Our target is a response regulator from Aeromonas veronii, or possibly just one domain of that protein. The site is a stretch of helical surface with its neighboring loops, where hydrophobic and charged side chains lie close together.

Here is the target sequence: QPGLGMRVLLVEDHDVNRELISLQLGQLGASVITAANGQLALEMLAQQEVDFVLTDLQMPVMNGAELCRQLRQSARWARLPVYVITADLSDQAARELQSCGCDGHLDKPVALKELATLLRR

And here is our starting design, a 92-residue minibinder: MSRRLARAYRRLLRRAGGAEFKSESEIREYLINRYDQLANIAREWLEENKDDLSREEVKEFFRQLHKVFRRILRIARRKYRESKRRRAEEEE

In silico complex, binder last:
């Protein structure tokens, strides 16, 4: 199982998506903690260590691109793997993804095998 | 929502009503498989319409998809609780 021993922070404001992706990550053997927006994600990272962040792009309070930018500005988390999930097909979203410092992105809807590939890095 | 997506939703909802689960692993695998089926339909629809879709149309599409999946979750969890009760009764 590619996620075995991995601790993942899932940042997702939609309850169904949060539950679904948590089920997928759990199936791959990962331990998952969740946050509903980027600000809550920062609060959780201050309290718990994780190996990997998976964040939605579009979220209230602090979106995924801003979360990633803040993580990259911190010495503590500058190297933490961050991947962004999005349904936004616009050129604006593509530009945000190119500039925020994330390690890559996935398009919604997210397939189990795409998550498995990410966990194998 | 396309006719293809609506037909797939109805079929998957009917199948959820007939499911039985013996473990947490079985319900998890079932839910992931049902979502993968919906996701494949969604990806095909998005690809077929990618040049014509507004941002709001994509958001509404995912809202409807999640509404159907939420119903499947509820049904599957109910069936799992029922299966657990039956197994507990058989052990007596």

Every structure and binding effect we discuss comes from computation, and none from measurement at the bench.

At the start, the binder's second helix lies against the target's Leu20, Leu23, Gln24, Gln27 and Pro109. Its third helix runs from the target's loop residues Ala87 and Asp88 across to His14, Asp15, Val16, Asn17 and Glu19. Each trial alters the best design so far, which we call the baseline, and is judged against it.

We begin with E29A, and predicted binding is on par with the baseline. The binder's Glu29 sits in the second helix but makes no lasting contact with the target, and neither does the alanine. Nearby, the binder's Ile32 picks up the target's Leu112, to no evident benefit. The charge at position 29 seems to matter little, and we keep the starting design.

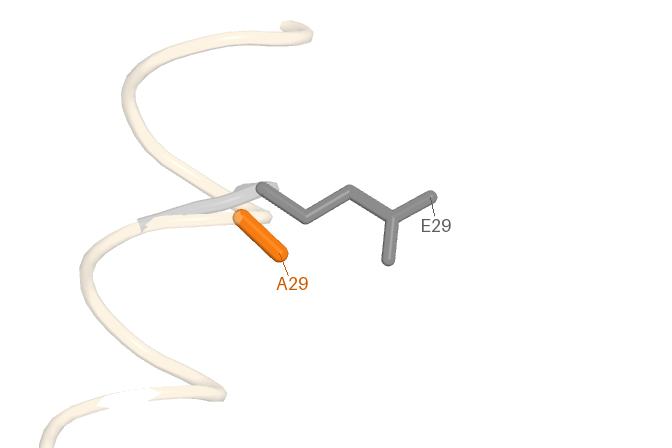
E29A, with no target residue near enough to draw; in the close-ups the old side chain is gray, the new one orange and target residues blue. The close-ups each come from a single predicted structure, whose polar contacts are dashed; the description keeps to bonds found in a majority of the models.

Next is R43K, whose predicted affinity rises above the baseline. Arg43, in the binder's second helix, rests against the target's Pro109 and hydrogen-bonds to its backbone. Lysine does both, and adds a hydrogen bond to the backbone of the target's Asp107 and a salt bridge with Glu114. Its compact ammonium group probably fits among these oxygens better than arginine's broad, flat head.

Elsewhere, the binder's Ile32 reaches the target's Leu112, while its Tyr35 and His66 gain hydrogen bonds to the target's Val110 backbone and His14, respectively. R43K goes into the baseline.

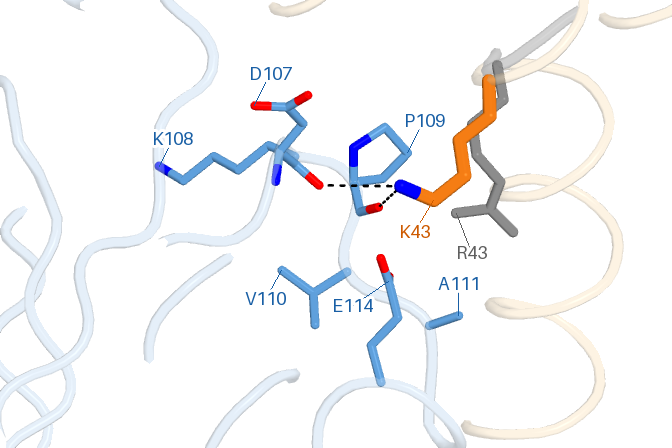
R43K beside the target's loop from Asp107 to Ala111, with Glu114.

Now R77N on the binder: computed binding is down against the baseline. Arg77, in the third helix, forms a salt bridge with the target's Glu19, whereas the shorter, neutral asparagine only grazes that glutamate. The binder's Tyr35 also loses its hydrogen bond to the target's Val110, and its Ala42 slips off Pro109. The missing charge pair is the likeliest cause, and Arg77 stays.

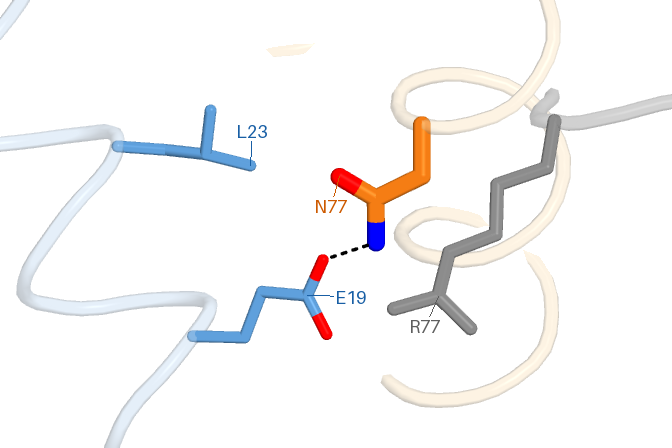
R77N with the target's Glu19 and Leu23.

Applied to the baseline, A39E is predicted to disfavor binding strongly. Ala39, in the binder's second helix, sits directly against the target's Pro109. With glutamate there, the complex cannot be modelled reliably, so we have no new contacts to read. Plausibly there is room only for something small, and a carboxylate would be uncomfortable so near backbone oxygens and the target's Glu114. We keep alanine.

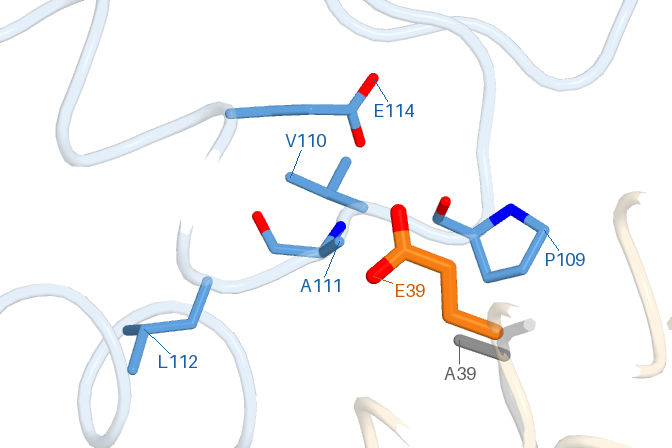
A39E laid onto the earlier design's pose, near the target's Pro109, Val110, Ala111, Leu112 and Glu114.

Introducing R28I into the binder decreases its predicted affinity. Arg28, in the second helix, leans on the target's Leu23 and hydrogen-bonds to Gln27. Isoleucine preserves the Leu23 contact but cannot make that bond, and the binder's Tyr35 loses its own bond to the target's Val110. A branched, purely hydrophobic side chain may suit this partly polar spot poorly. The substitution is dropped.

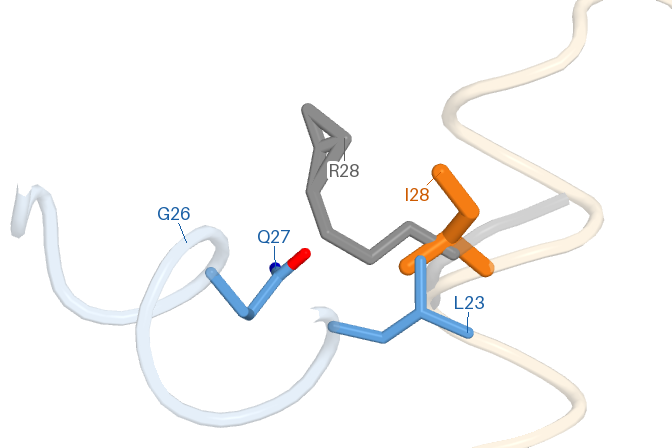
R28I next to the target's Leu23, Gly26 and Gln27.

According to the prediction, the K43Q variant binds far worse than the baseline. The binder's Lys43 links the target's Asp107 and Pro109 backbone with Glu114, and with glutamine no trustworthy arrangement of the complex emerges. Glutamine can donate hydrogen bonds, but it is shorter and uncharged. Since both arginine and lysine support a complex, we can infer that this site prefers a long, positive side chain. Lysine remains.

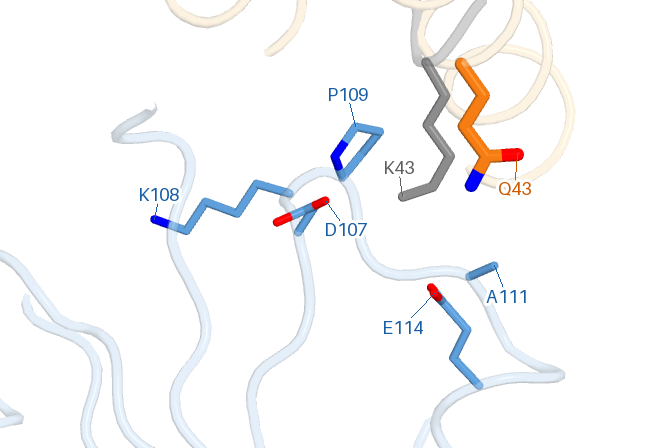
K43Q among the target's Asp107, Lys108, Pro109, Ala111 and Glu114.

After F62L, modelled binding is much worse than that of the baseline. Phe62, in the binder's third helix, nestles against the target's Ala87, Lys108 and Pro109, while the leucine variant has no dependable placement on the target. Hydrophobic character alone appears insufficient here. A broad aromatic ring can cover a proline and the hydrocarbon part of a lysine in a way that leucine probably cannot, and Phe62 is retained.

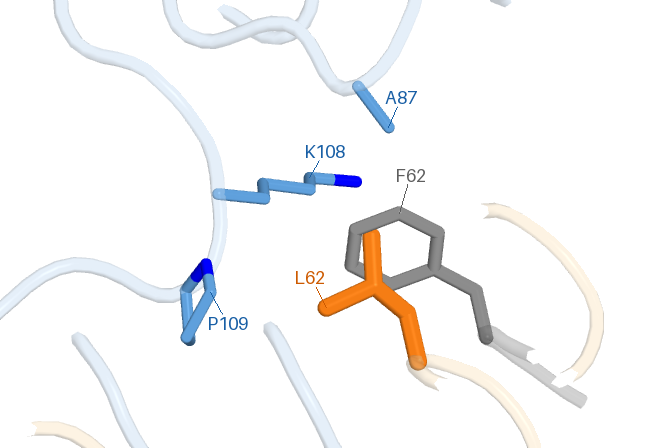
F62L facing the target's Ala87, Lys108 and Pro109.

The R70Y variant's computed affinity sinks far below the baseline. From the binder's third helix, Arg70 pairs with the target's Asp15 and lies along Val16. With tyrosine, the way the two proteins meet becomes uncertain. Arginine offers a charged tip for the aspartate and a flexible stem for the valine, and a stiff, neutral ring presumably cannot serve both. We stay with arginine.

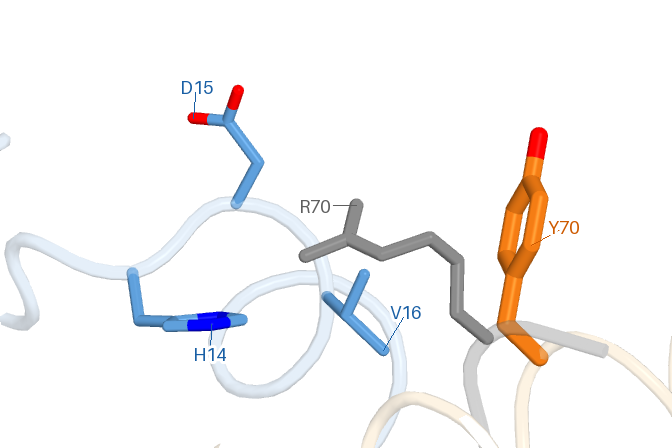
R70Y near the target's His14, Asp15 and Val16.

We return to binder position 28 with R28S: predicted binding is flat against the baseline. Serine gives up arginine's hydrogen bond to the target's Gln27 and hardly reaches Leu23, and the binder's Leu65 loses touch with the target's Pro109.

Notice what this does to our reading of R28I. Both variants lose the Gln27 bond, so that loss alone cannot explain isoleucine's decline. Its shape or lack of polarity may be responsible, though the contacts do not settle this. The baseline keeps Arg28.

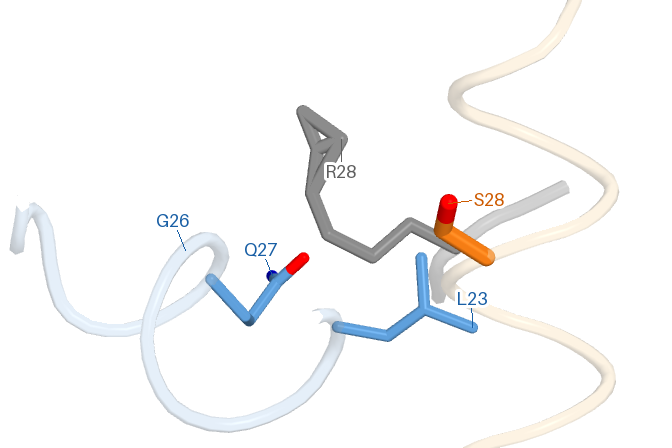
R28S with the target's Leu23, Gly26 and Gln27.

Applied to the baseline, I32V favors binding in the model. Valine, in the binder's second helix, meets the same target residues as isoleucine: Leu23, Gln24, Gln27 and Leu112. The changes lie around it, as the binder's Arg28 gains contact with the target's Gly26 and its Leu31 with Leu23. Trimming a methyl group may let the helix settle more comfortably.

The binder's Tyr35 bond to Val110 and its Ala42 contact with Pro109 both disappear, so neither looks essential. We carry Val32 forward.

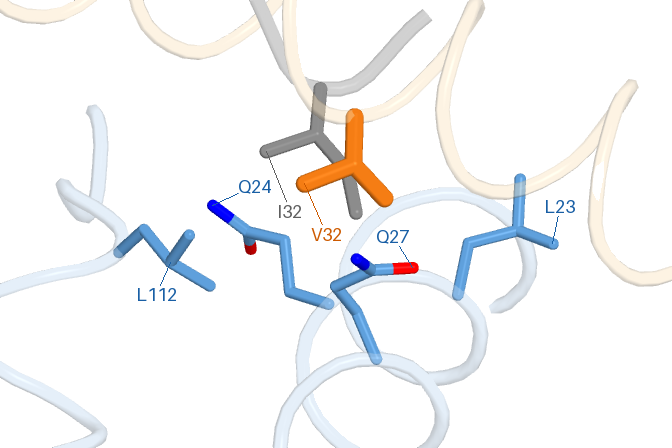
I32V against the target's Leu23, Gln24, Gln27 and Leu112.

Introducing H66R+F69L into the binder's third helix increases its computed affinity. Arg66 still lies against the target's His14 and Asn17, although without histidine's hydrogen bonds to them. Leu69 covers the target's Val16 and Leu20, as phenylalanine does. The binder's Leu73 now reaches Leu20 too, while its Arg28 leaves Gly26.

Better hydrophobic packing around Leu20 is a reasonable guess, but the substitutions arrive together and we cannot credit either one. Both join the baseline.

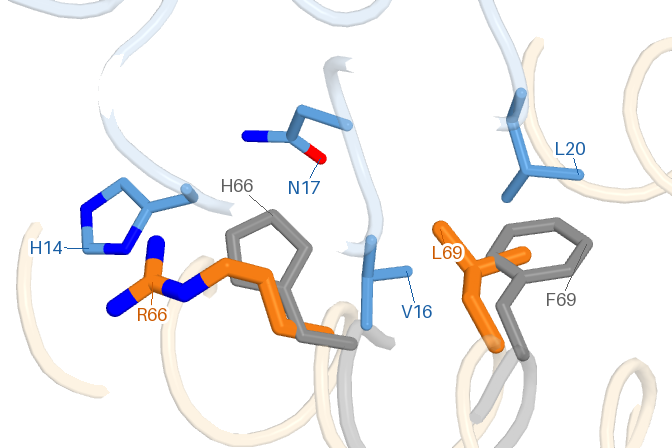
H66R+F69L beside the target's His14, Val16, Asn17 and Leu20.

According to the prediction, the D51G variant binds no differently from the baseline. Asp51, at the end of the binder's second helix, has no persistent partner on the target, and glycine has none either. Losing a charge and loosening the backbone apparently matter little away from the interface. We leave the aspartate in place.

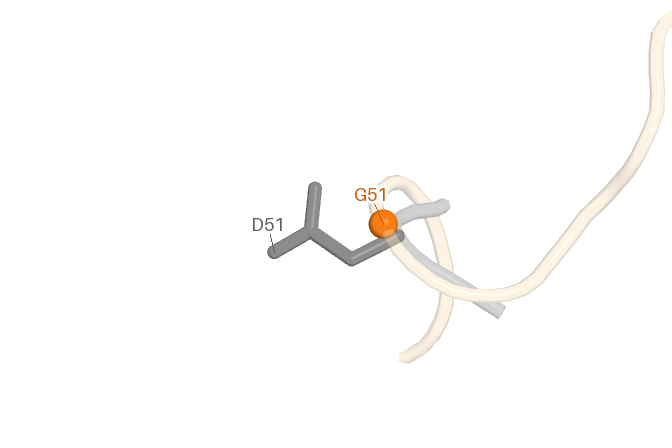
D51G, with no target residue close enough to be shown.

With V58R, predicted binding is about equal to that of the baseline. Val58, in the binder's third helix, just brushes the target's Ala87. Arginine reaches farther, hydrogen-bonding to the Ala87 backbone and resting against the target's Leu89. So added contacts need not bring a gain. Perhaps the cost of immobilizing a long side chain and stripping away its water cancels the benefit. Val58 stays.

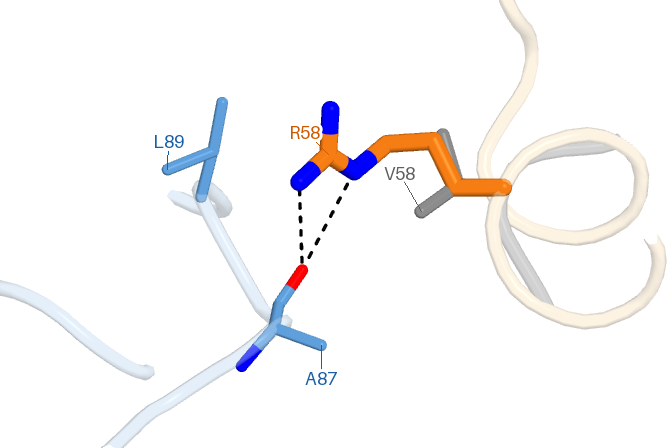
V58R with the target's Ala87 and Leu89.

The K43Y variant's modelled affinity falls well beneath the baseline, by a large margin. The binder's Lys43 at this point touches the target's Ala111, alongside its bonds to Asp107, Pro109 and Glu114. Tyrosine, like glutamine, yields no credible complex. These replacements differ greatly in shape but are both neutral, which strengthens the inference that positive charge matters here. We keep lysine.

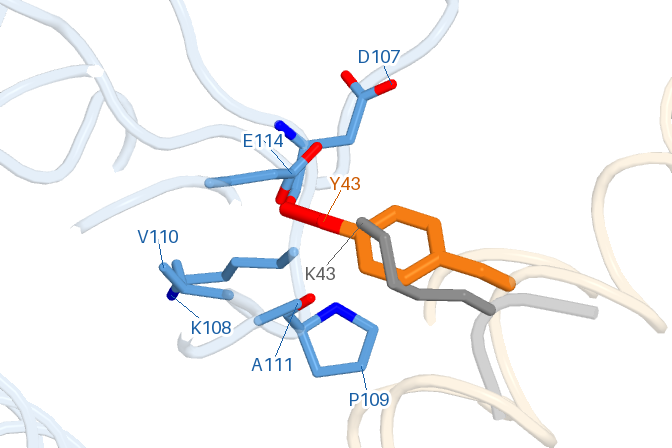
K43Y by the target's loop from Asp107 to Ala111, with Glu114.

Then A16L on the binder: predicted binding is up against the baseline. This position lies in the binder's first helix, and neither alanine nor leucine makes sustained contact with the target. The interface contacts therefore offer no explanation. Leucine might help the binder's own helices fit together, but that is conjecture. Leu16 becomes part of the baseline.

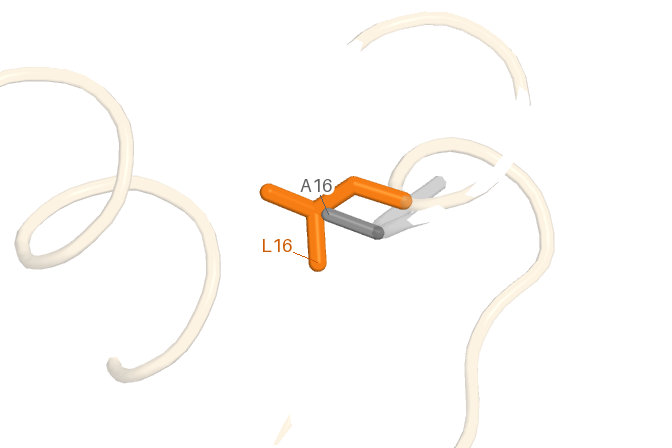
A16L, with no target residue within drawing range.

Applied to the baseline, R77K is computed to be binding-neutral. Lysine maintains the salt bridge with the target's Glu19. Elsewhere the binder's Lys43 gains contact with the target's Ala111, and its Leu69 loses Val16. Taken with the asparagine result, this suggests that position 77 needs a positive charge with enough reach, and that either basic residue will do. We continue with arginine.

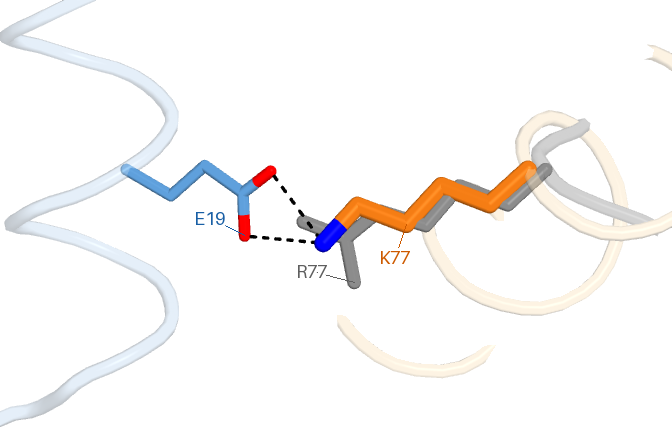
R77K and the target's Glu19.

Introducing Y35G+R66V into the binder sharply decreases its predicted affinity. In the baseline, Tyr35 of the second helix covers the target's Leu20 and Gln24, and Arg66 of the third lies against His14 and Asn17. The variant cannot be positioned on the target with any assurance. Glycine removes a large ring and may weaken the helix, while valine is short and nonpolar for such polar partners. Either or both could be responsible, and neither is adopted.

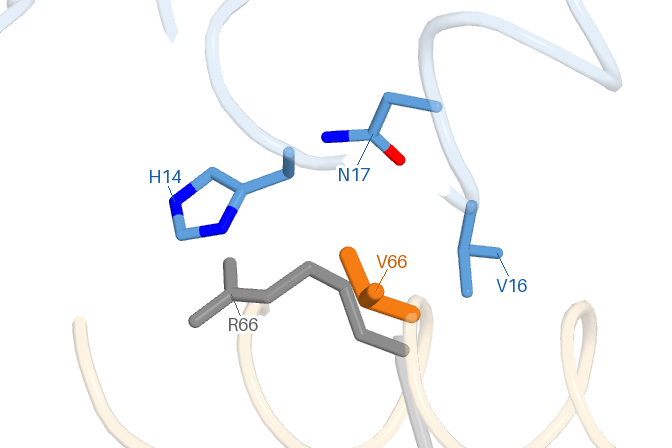
R66V laid onto the earlier design's pose, near the target's His14, Val16 and Asn17.

According to the prediction, the L31V variant binds worse than the baseline. Both side chains touch the target's Leu23 from the binder's second helix. With valine, the binder's Ala42 loses the target's Pro109 and its Leu73 loses Leu20, although its Arg28 gains Gly26 and its Lys43 gains Ala111. The shorter, beta-branched residue may shift how the helices sit on the hydrophobic surface. Leu31 is kept.

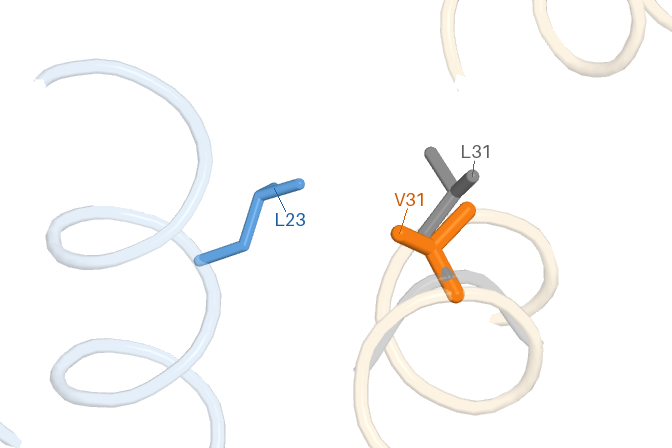
L31V against the target's Leu23.

That leaves the best design overall, which carries A16L+I32V+R43K+H66R+F69L. It is predicted to bind far better than the starting design, and its interface is modelled with confidence.

Here is its sequence: MSRRLARAYRRLLRRLGGAEFKSESEIREYLVNRYDQLANIAKEWLEENKDDLSREEVKEFFRQLRKVLRRILRIARRKYRESKRRRAEEEE

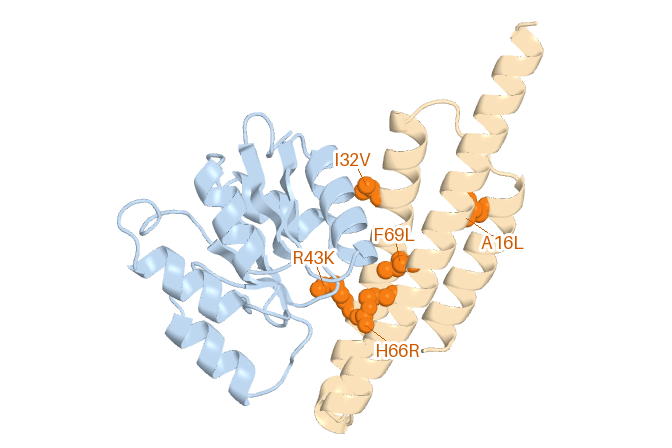
The whole final complex, with the target pale blue, the binder pale orange and side chains that differ from the start as orange spheres.

So what does this target want from a binder? Around the target's Pro109, the predictions favor a small residue at binder position 39, an aromatic ring at 62, and a lysine at 43 that reaches both the loop's backbone and Glu114. Along the target's Val16, Leu20 and Leu23, they favor fitted hydrophobic side chains, with leucine at binder position 31 and valine at 32. Tyr35, Arg66 and Leu69 belong to this favored binder surface too, although each was changed only as part of a pair.

The target's acidic residues appear to call for long, positive partners: arginine at binder position 70 for Asp15, and arginine or lysine at 77 for Glu19. The binder's Arg55 also pairs with the target's Asp88, though no trial tests it. Away from the interface, leucine is favored at binder position 16, while positions 29, 51 and 58 tolerate the replacements tried.

The predictions argue against neutralizing binder positions 43, 70 or 77, placing a larger acidic residue at 39, shrinking 31 or 62, putting isoleucine at 28, or replacing Tyr35 and Arg66 together with small residues. Throughout, they favor side chains whose size and charge match their spot on the target, and an extra contact is no guarantee of improvement.